The starting design is a 68-residue minibinder directed at an N-acetyltransferase domain-containing protein.

Target: MIASTERLVVRDWTESPDDLARIYDIYSRDEVMRWLGGGAGRMTDPAEARERVHSWRERYAPYAGRWGLWAIEPREAGRAVGSVLLKPLPGRDGVTPTDDIEVGWHLHPDAQGHGYATEAARAVLEREFATGTRQVHAVVMAGNGPSMAVARRLGMTHVGTRTDWYGGTELETFVLARPA

Starting design: SKEAKYIKIYNYFMKRLGGKMTEEDKQEVLDALEEVLKNGFKEKAVDAFYAVKAEIAKKYNKDDDDHI

This is the structural model for those sequences.
Amino acid sequence: MIASTERLVVRDWTESPDDLARIYDIYSRDEVMRWLGGGAGRMTDPAEARERVHSWRERYAPYAGRWGLWAIEPREAGRAVGSVLLKPLPGRDGVTPTDDIEVGWHLHPDAQGHGYATEAARAVLEREFATGTRQVHAVVMAGNGPSMAVARRLGMTHVGTRTDWYGGTELETFVLARPA
Amino acid sequence: SKEAKYIKIYNYFMKRLGGKMTEEDKQEVLDALEEVLKNGFKEKAVDAFYAVKAEIAKKYNKDDDDHI
Repeated sequence: MIASTERLVVRDWTESPDDLARIYDIYSRDEVMRWLGGGAGRMTDPAEARERVHSWRERYAPYAGRWGLWAIEPREAGRAVGSVLLKPLPGRDGVTPTDDIEVGWHLHPDAQGHGYATEAARAVLEREFATGTRQVHAVVMAGNGPSMAVARRLGMTHVGTRTDWYGGTELETFVLARPA
Repeated sequence: SKEAKYIKIYNYFMKRLGGKMTEEDKQEVLDALEEVLKNGFKEKAVDAFYAVKAEIAKKYNKDDDDHI
């Protein structure tokens, strides 16, 4: 278990049939993926869900739970409704990690409007700030009002459009400093 | 050293994506690195090195490079 709240468990994604079905149901949708790399990773085959879990595990296993992309599971639902992530932002080549840390979230459309992304991200950030991290970023494609609203509810400051990360992509950038 | 820095950046990129890339794309990244080394780390050569890597990453790094 990565984090928990009154309503949520933040945990690793698994290869269970339920998790694989949820991953596919989230990441096969244009309304989700249009905000993520311009739709480039959208799943078109359910088998891709298992490959994605393997990719996430391989990417994040060396960091022992410090970095990851994790399932958001409301306790009353008993199944995942989205992801929350924490990781180094990739720089100008879209690959090489920088010293900047990003928090992000993806929700199934039917799970919007319940505050899940905000609640999950807050729990992950509280954990991260307790380690001594001084600030984190959220980066959002222009036009993604729901994600910008989450960033604002987290208390993040909108600092404008930046091109420092993800291969120079123009991203609306939010910053949150560790609370005093 | 600057040379060691750019070699480490190249090695990291190839470790992450090299197994997925064509030989032609691998050579393009190597050529861009060599231009940085030959031109004494001039800004234009460094910018080109990052631009080449960014372009190639778009082809091969779809699953591991989320934009949130």

The binder meets the target in two regions. Its first and third helices flank the target loop from R92 to P97, while its acidic C-terminal tail lies along target L36, G37, A40, S55, R59 and Y166. All structures and binding effects here come from computation, not measurement. Each variant is compared with the template, the best design so far, and substitutions always refer to the binder.

## Variant 1: R16L+H67Y

Following R16L+H67Y, the complex is predicted to show greatly impaired binding. In the template, R16 of helix 1 touches target V95 and R59, and tail residue H67 rests against target L36, G37 and Y166. Leucine removes a like-charge pairing with R59, but tyrosine may be too bulky for the histidine's site. The variant cannot be placed reliably, so either substitution could be responsible.

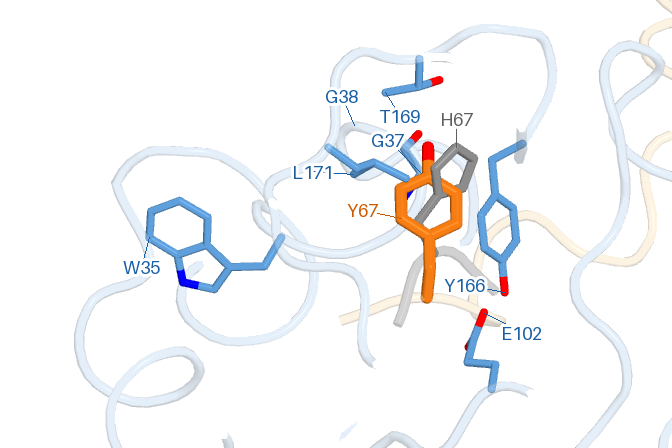
H67Y near target W35, G37 and Y166, with the old side chain gray, the new one orange and target residues blue. In every panel, a dashed line is a polar contact in that particular model; a bond that most other predictions lack is treated as absent in the text.

## Variant 2: A57G+D63V

Carrying A57G+D63V, the binder is expected to attach much less firmly. A57 in helix 3 only grazes target D93 and V95, as tail residue D63 does target R52 and S55. Such slight contacts explain little, and the variant's position is uncertain. Glycine may loosen the helix, while valine removes a negative charge near target arginines.

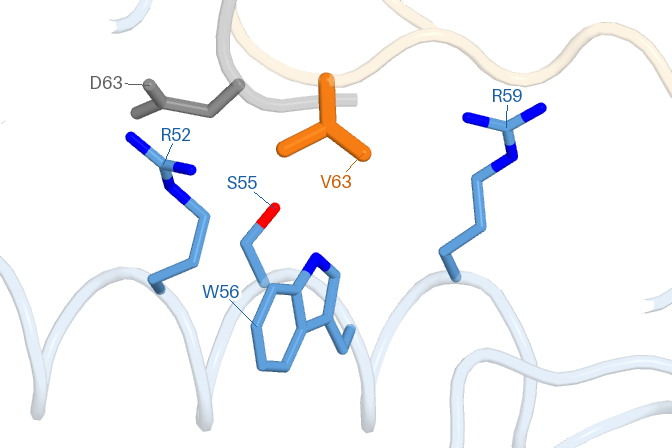
D63V laid onto the template's pose, beside target R52, S55 and R59.

## Variant 3: Y12L+D64S

Once Y12L+D64S is in the sequence, predicted affinity is much lower. Y12 in helix 1 spreads its ring over target V95, T96 and P97, a surface that leucine would probably cover less well. Tail residue D64 hydrogen-bonds to target S55 and, through a backbone contact, R59. No dependable arrangement emerges to show whether losing these bonds matters.

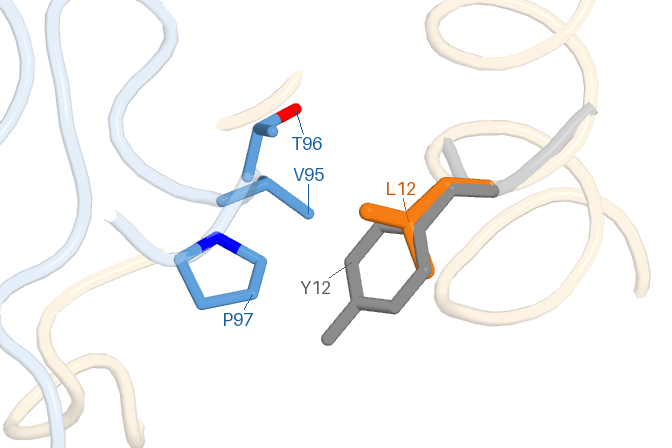
Y12L laid onto the template's pose, against target V95, T96 and P97.

## Variant 4: K62F+D64E

Following K62F+D64E, modelled binding is severely impaired. Phenylalanine puts a rigid ring where the flexible K62 leans on target A40. Glutamate keeps the charge of D64 but lengthens the side chain near target S55. Either might crowd the tail, although the model settles on no clear binding mode.

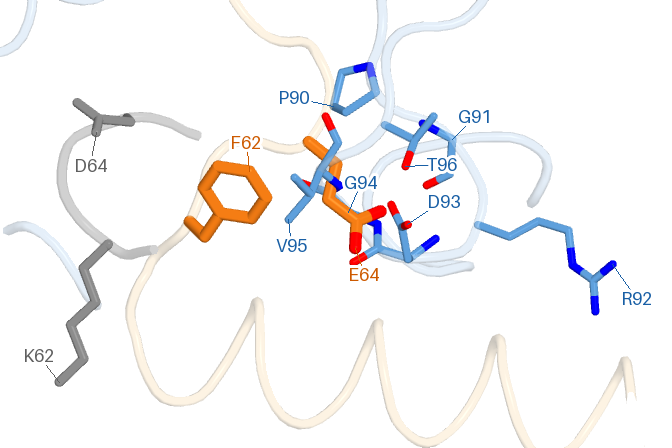
K62F+D64E laid onto the template's pose, with the target loop from P90 to T96.

## Variant 5: Y50F+D63N

Carrying Y50F+D63N, the binder is predicted to attach less firmly. Y50 in helix 3 lies against target R92 and D93, and phenylalanine lacks the hydroxyl that may suit these charged neighbors. Asparagine keeps the shape of D63 but drops its charge. Reduced polarity could explain the result, though the variant's placement is doubtful.

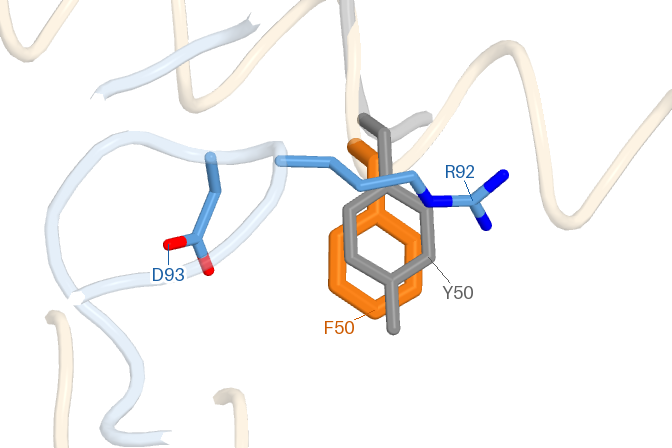
Y50F beside target R92 and D93.

## Variant 6: R16H+D66K

Once R16H+D66K is in the sequence, expected affinity is lower. Histidine shortens the reach of R16 toward target V95 and R59. D66 makes a backbone hydrogen bond with target Y166, which lysine could in principle keep, but a positive charge may be unwelcome near the target's basic residues. The new contacts cannot be resolved.

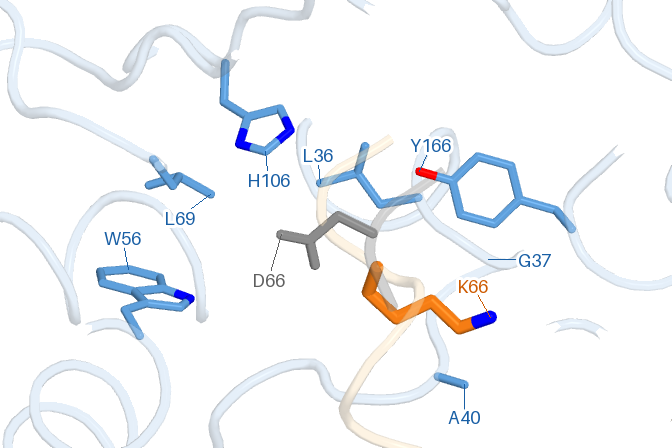
D66K among target W56, L69, H106 and Y166.

## Variant 7: L17A+D66E

Following L17A+D66E, computed binding is sharply impaired, with no trustworthy docking position. Alanine trims L17, which brushes target V95 from helix 1. Glutamate preserves the charge of D66, so charge alone does not protect this variant. The cause may be the longer acid or the lost hydrophobic bulk.

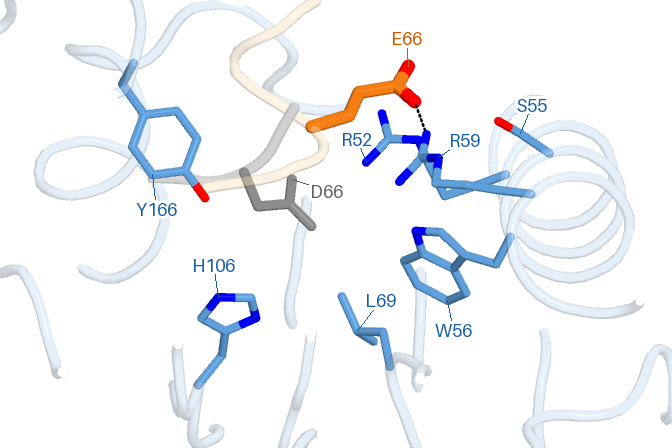
D66E near target R59, H106 and Y166.

## Variant 8: Y12F+A54R

Carrying Y12F+A54R, the binder is expected to hold the target less firmly. Phenylalanine retains the ring that covers target V95 to P97 but loses the hydroxyl. A54 in helix 3 sits against target D93, where arginine offers a complementary charge but may lack room. The geometry is too uncertain to separate these effects.

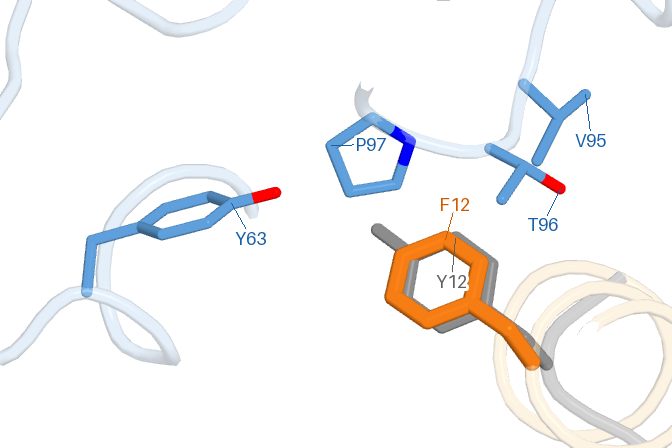
Y12F beside target V95, T96 and P97.

## Variant 9: F13L+D63E

Once F13L+D63E is in the sequence, modelled affinity is far lower, and no convincing complex forms. F13 in helix 1 presses on target V95, and leucine offers less surface. Glutamate extends D63 near target R52 and S55. Every replacement of D63 so far accompanies a decline, suggesting that a short acid suits the site, although none is tested alone.

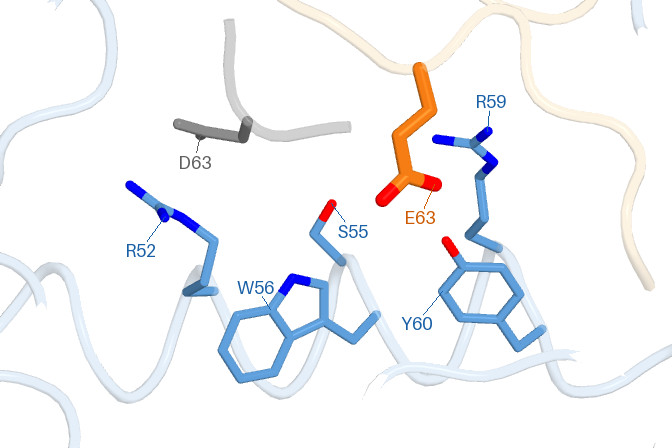
D63E laid onto the template's pose, near target R52, S55 and R59.

## Variant 10: K62L+I68H

Following K62L+I68H, predicted binding is strongly impaired. Leucine removes the charge of K62 beside target A40. Histidine makes the terminal I68 more polar where it touches target L36, plausibly a poor match for that hydrophobic neighbor. The variant's orientation remains undetermined.

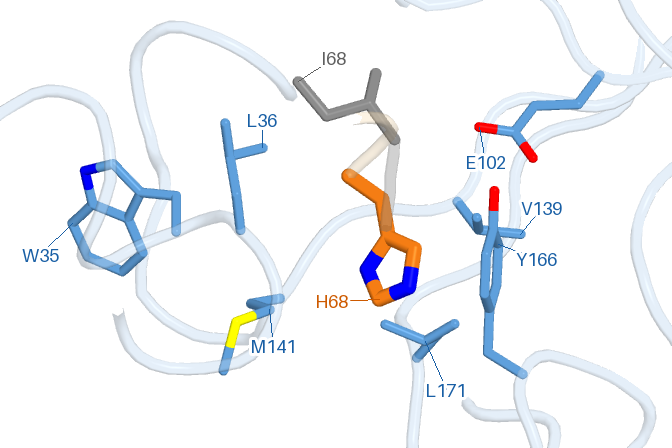
I68H among target L36, V139 and M141.

## Variant 11: K53M+D64G

Carrying K53M+D64G, the binder is predicted to attach much more firmly. In helix 3, methionine gives up the salt bridge from K53 to target D93 but still lies against that residue. G64 keeps no lasting target contact, so the hydrogen bonds of D64 are dispensable in this combination. Elsewhere, binder F13 gains contact with target D93, L17 settles onto target V95, and A54 moves from target D93 to G167.

Methionine may let the helices seat more closely, and glycine may allow a tail conformation that serine and glutamate disfavor. Neither can be credited alone, and both pass into the new template.

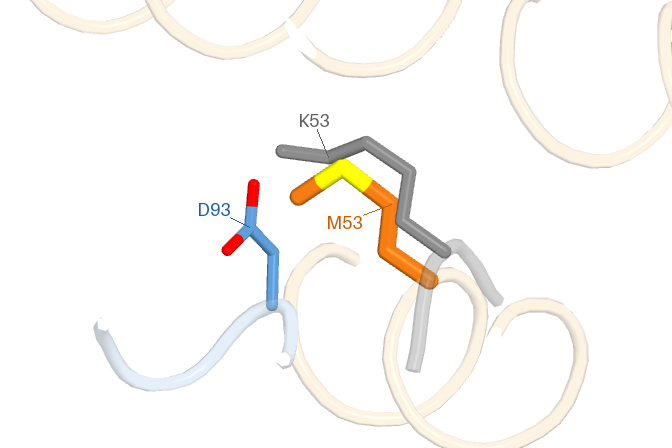
K53M beside target D93.

## Variant 12: Y12L+L17N

Once Y12L+L17N is in the sequence, expected affinity is much lower, and the binding mode becomes unclear. Both template residues touch target V95, with Y12 also covering T96 and P97. Removing the ring and introducing a polar amide probably weakens this hydrophobic patch, consistent with the earlier variants at both positions.

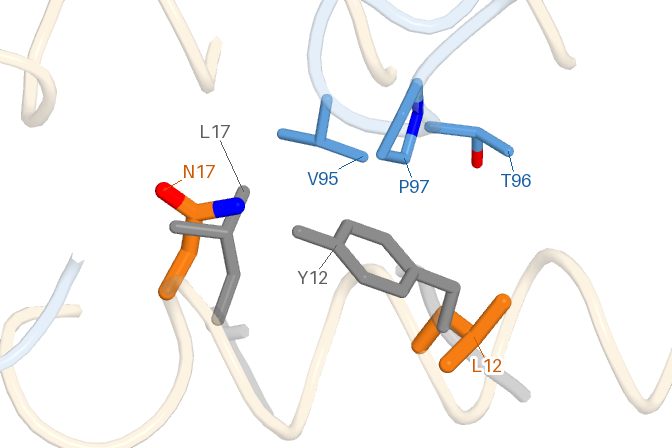
Y12L+L17N against target V95, T96 and P97.

## Variant 13: E24A+D65Q

Following E24A+D65Q, the complex shows improved binding in the model. Position 24 in helix 2 has no persistent target contact before or after. D65 only skims target Y166, and Q65 finds no stable partner here. The contacts do not explain the gain, though alanine favors helices and both substitutions reduce negative charge. Both are carried forward.

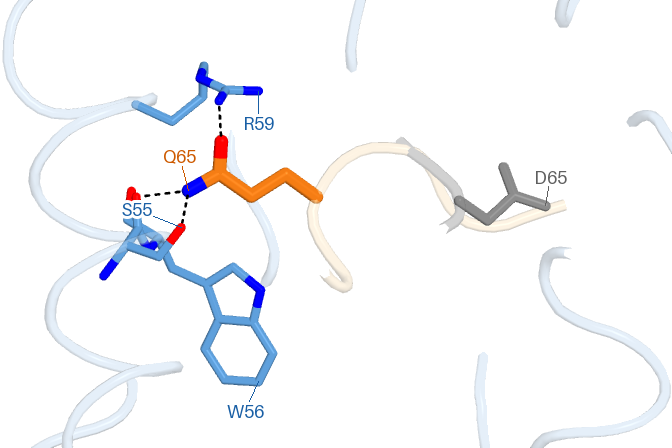
D65Q near target S55, W56 and R59, with the old binder laid onto the new pose.

## Variant 14: D47Q+Y50N

Carrying D47Q+Y50N, the binder is expected to attach far less firmly. Glutamine loses the salt bridge from D47 in helix 3 to target R92. N50 still touches R92 but no longer reaches target D93, and binder F13 also loses contact with D93. The acid and the ring together appear to secure this end of the target loop, so the template keeps both.

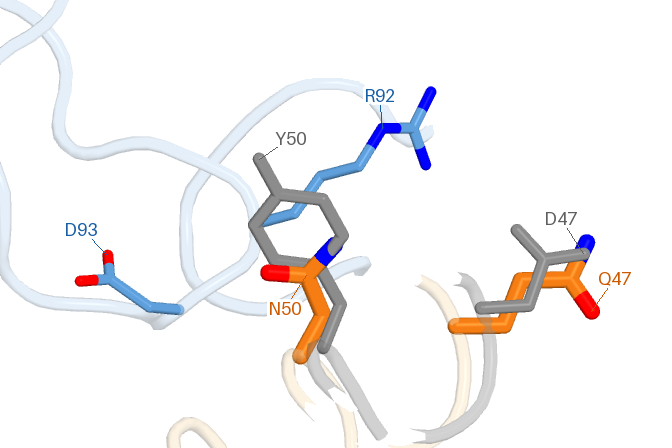
D47Q+Y50N beside target R92 and D93.

## Variant 15: L33Y+E43K

Once L33Y+E43K is in the sequence, predicted affinity is higher. Neither position 33 in helix 2 nor position 43 in helix 3 makes sustained contact with the target, before or after. Any benefit is presumably indirect, perhaps through the binder's own packing or charge balance. Both substitutions are retained.

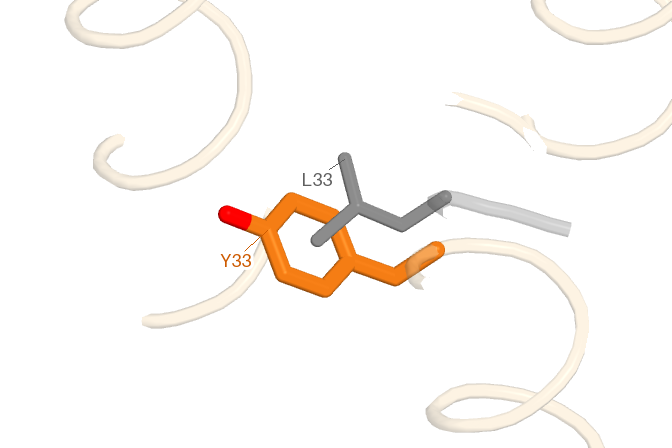
L33Y, with no target residue close enough to be drawn.

## The final design

The best design carries E24A+L33Y+E43K+K53M+D64G+D65Q. Its predicted binding is far better than that of the starting design, and its interface is modelled with confidence.

Final design: SKEAKYIKIYNYFMKRLGGKMTEADKQEVLDAYEEVLKNGFKKKAVDAFYAVMAEIAKKYNKDGQDHI

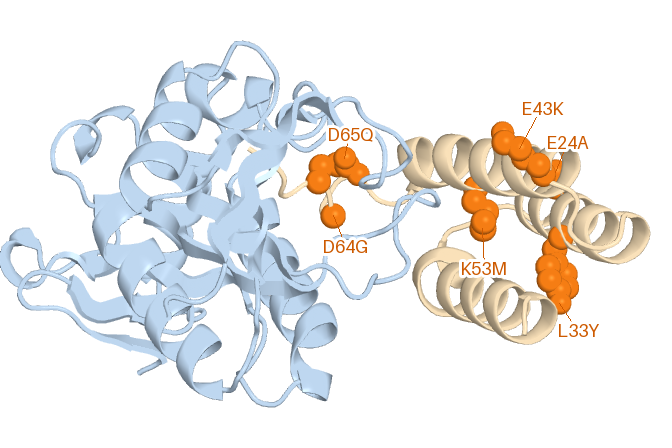
The final complex, with the target pale blue, the binder pale orange and side chains that differ from the start as orange spheres.

## What the target favors

Around the target's R92 to P97 loop, the predictions favor aromatic and hydrophobic side chains. Binder Y12, F13 and L17 cover target V95, while I9, F13, Y50 and M53 surround target D93. Binder D47 supplies an acid for target R92, N61 hydrogen-bonds to the backbone of target G94, and the small A54 fits against target G167.

In the final model's tail, the predictions favor short acids at 63 and 66, beside a flexible G64. D63 contacts target R52, S55 and R59, and D66 forms salt bridges with target R59 and K87. H67 hydrogen-bonds to the backbone of target W35 and G37. The hydrophobic I68 lies against target W105 and V140, pairing its backbone with target V139 and M141.

The predictions disfavor smaller side chains at binder positions 12, 13 and 17, joint loss of the acid at 47 and the ring at 50, hydrophobic replacements for K62, and the tested changes to D63, D66, H67 and I68. Because every substitution is tested in a pair, these preferences remain inferences at any single position.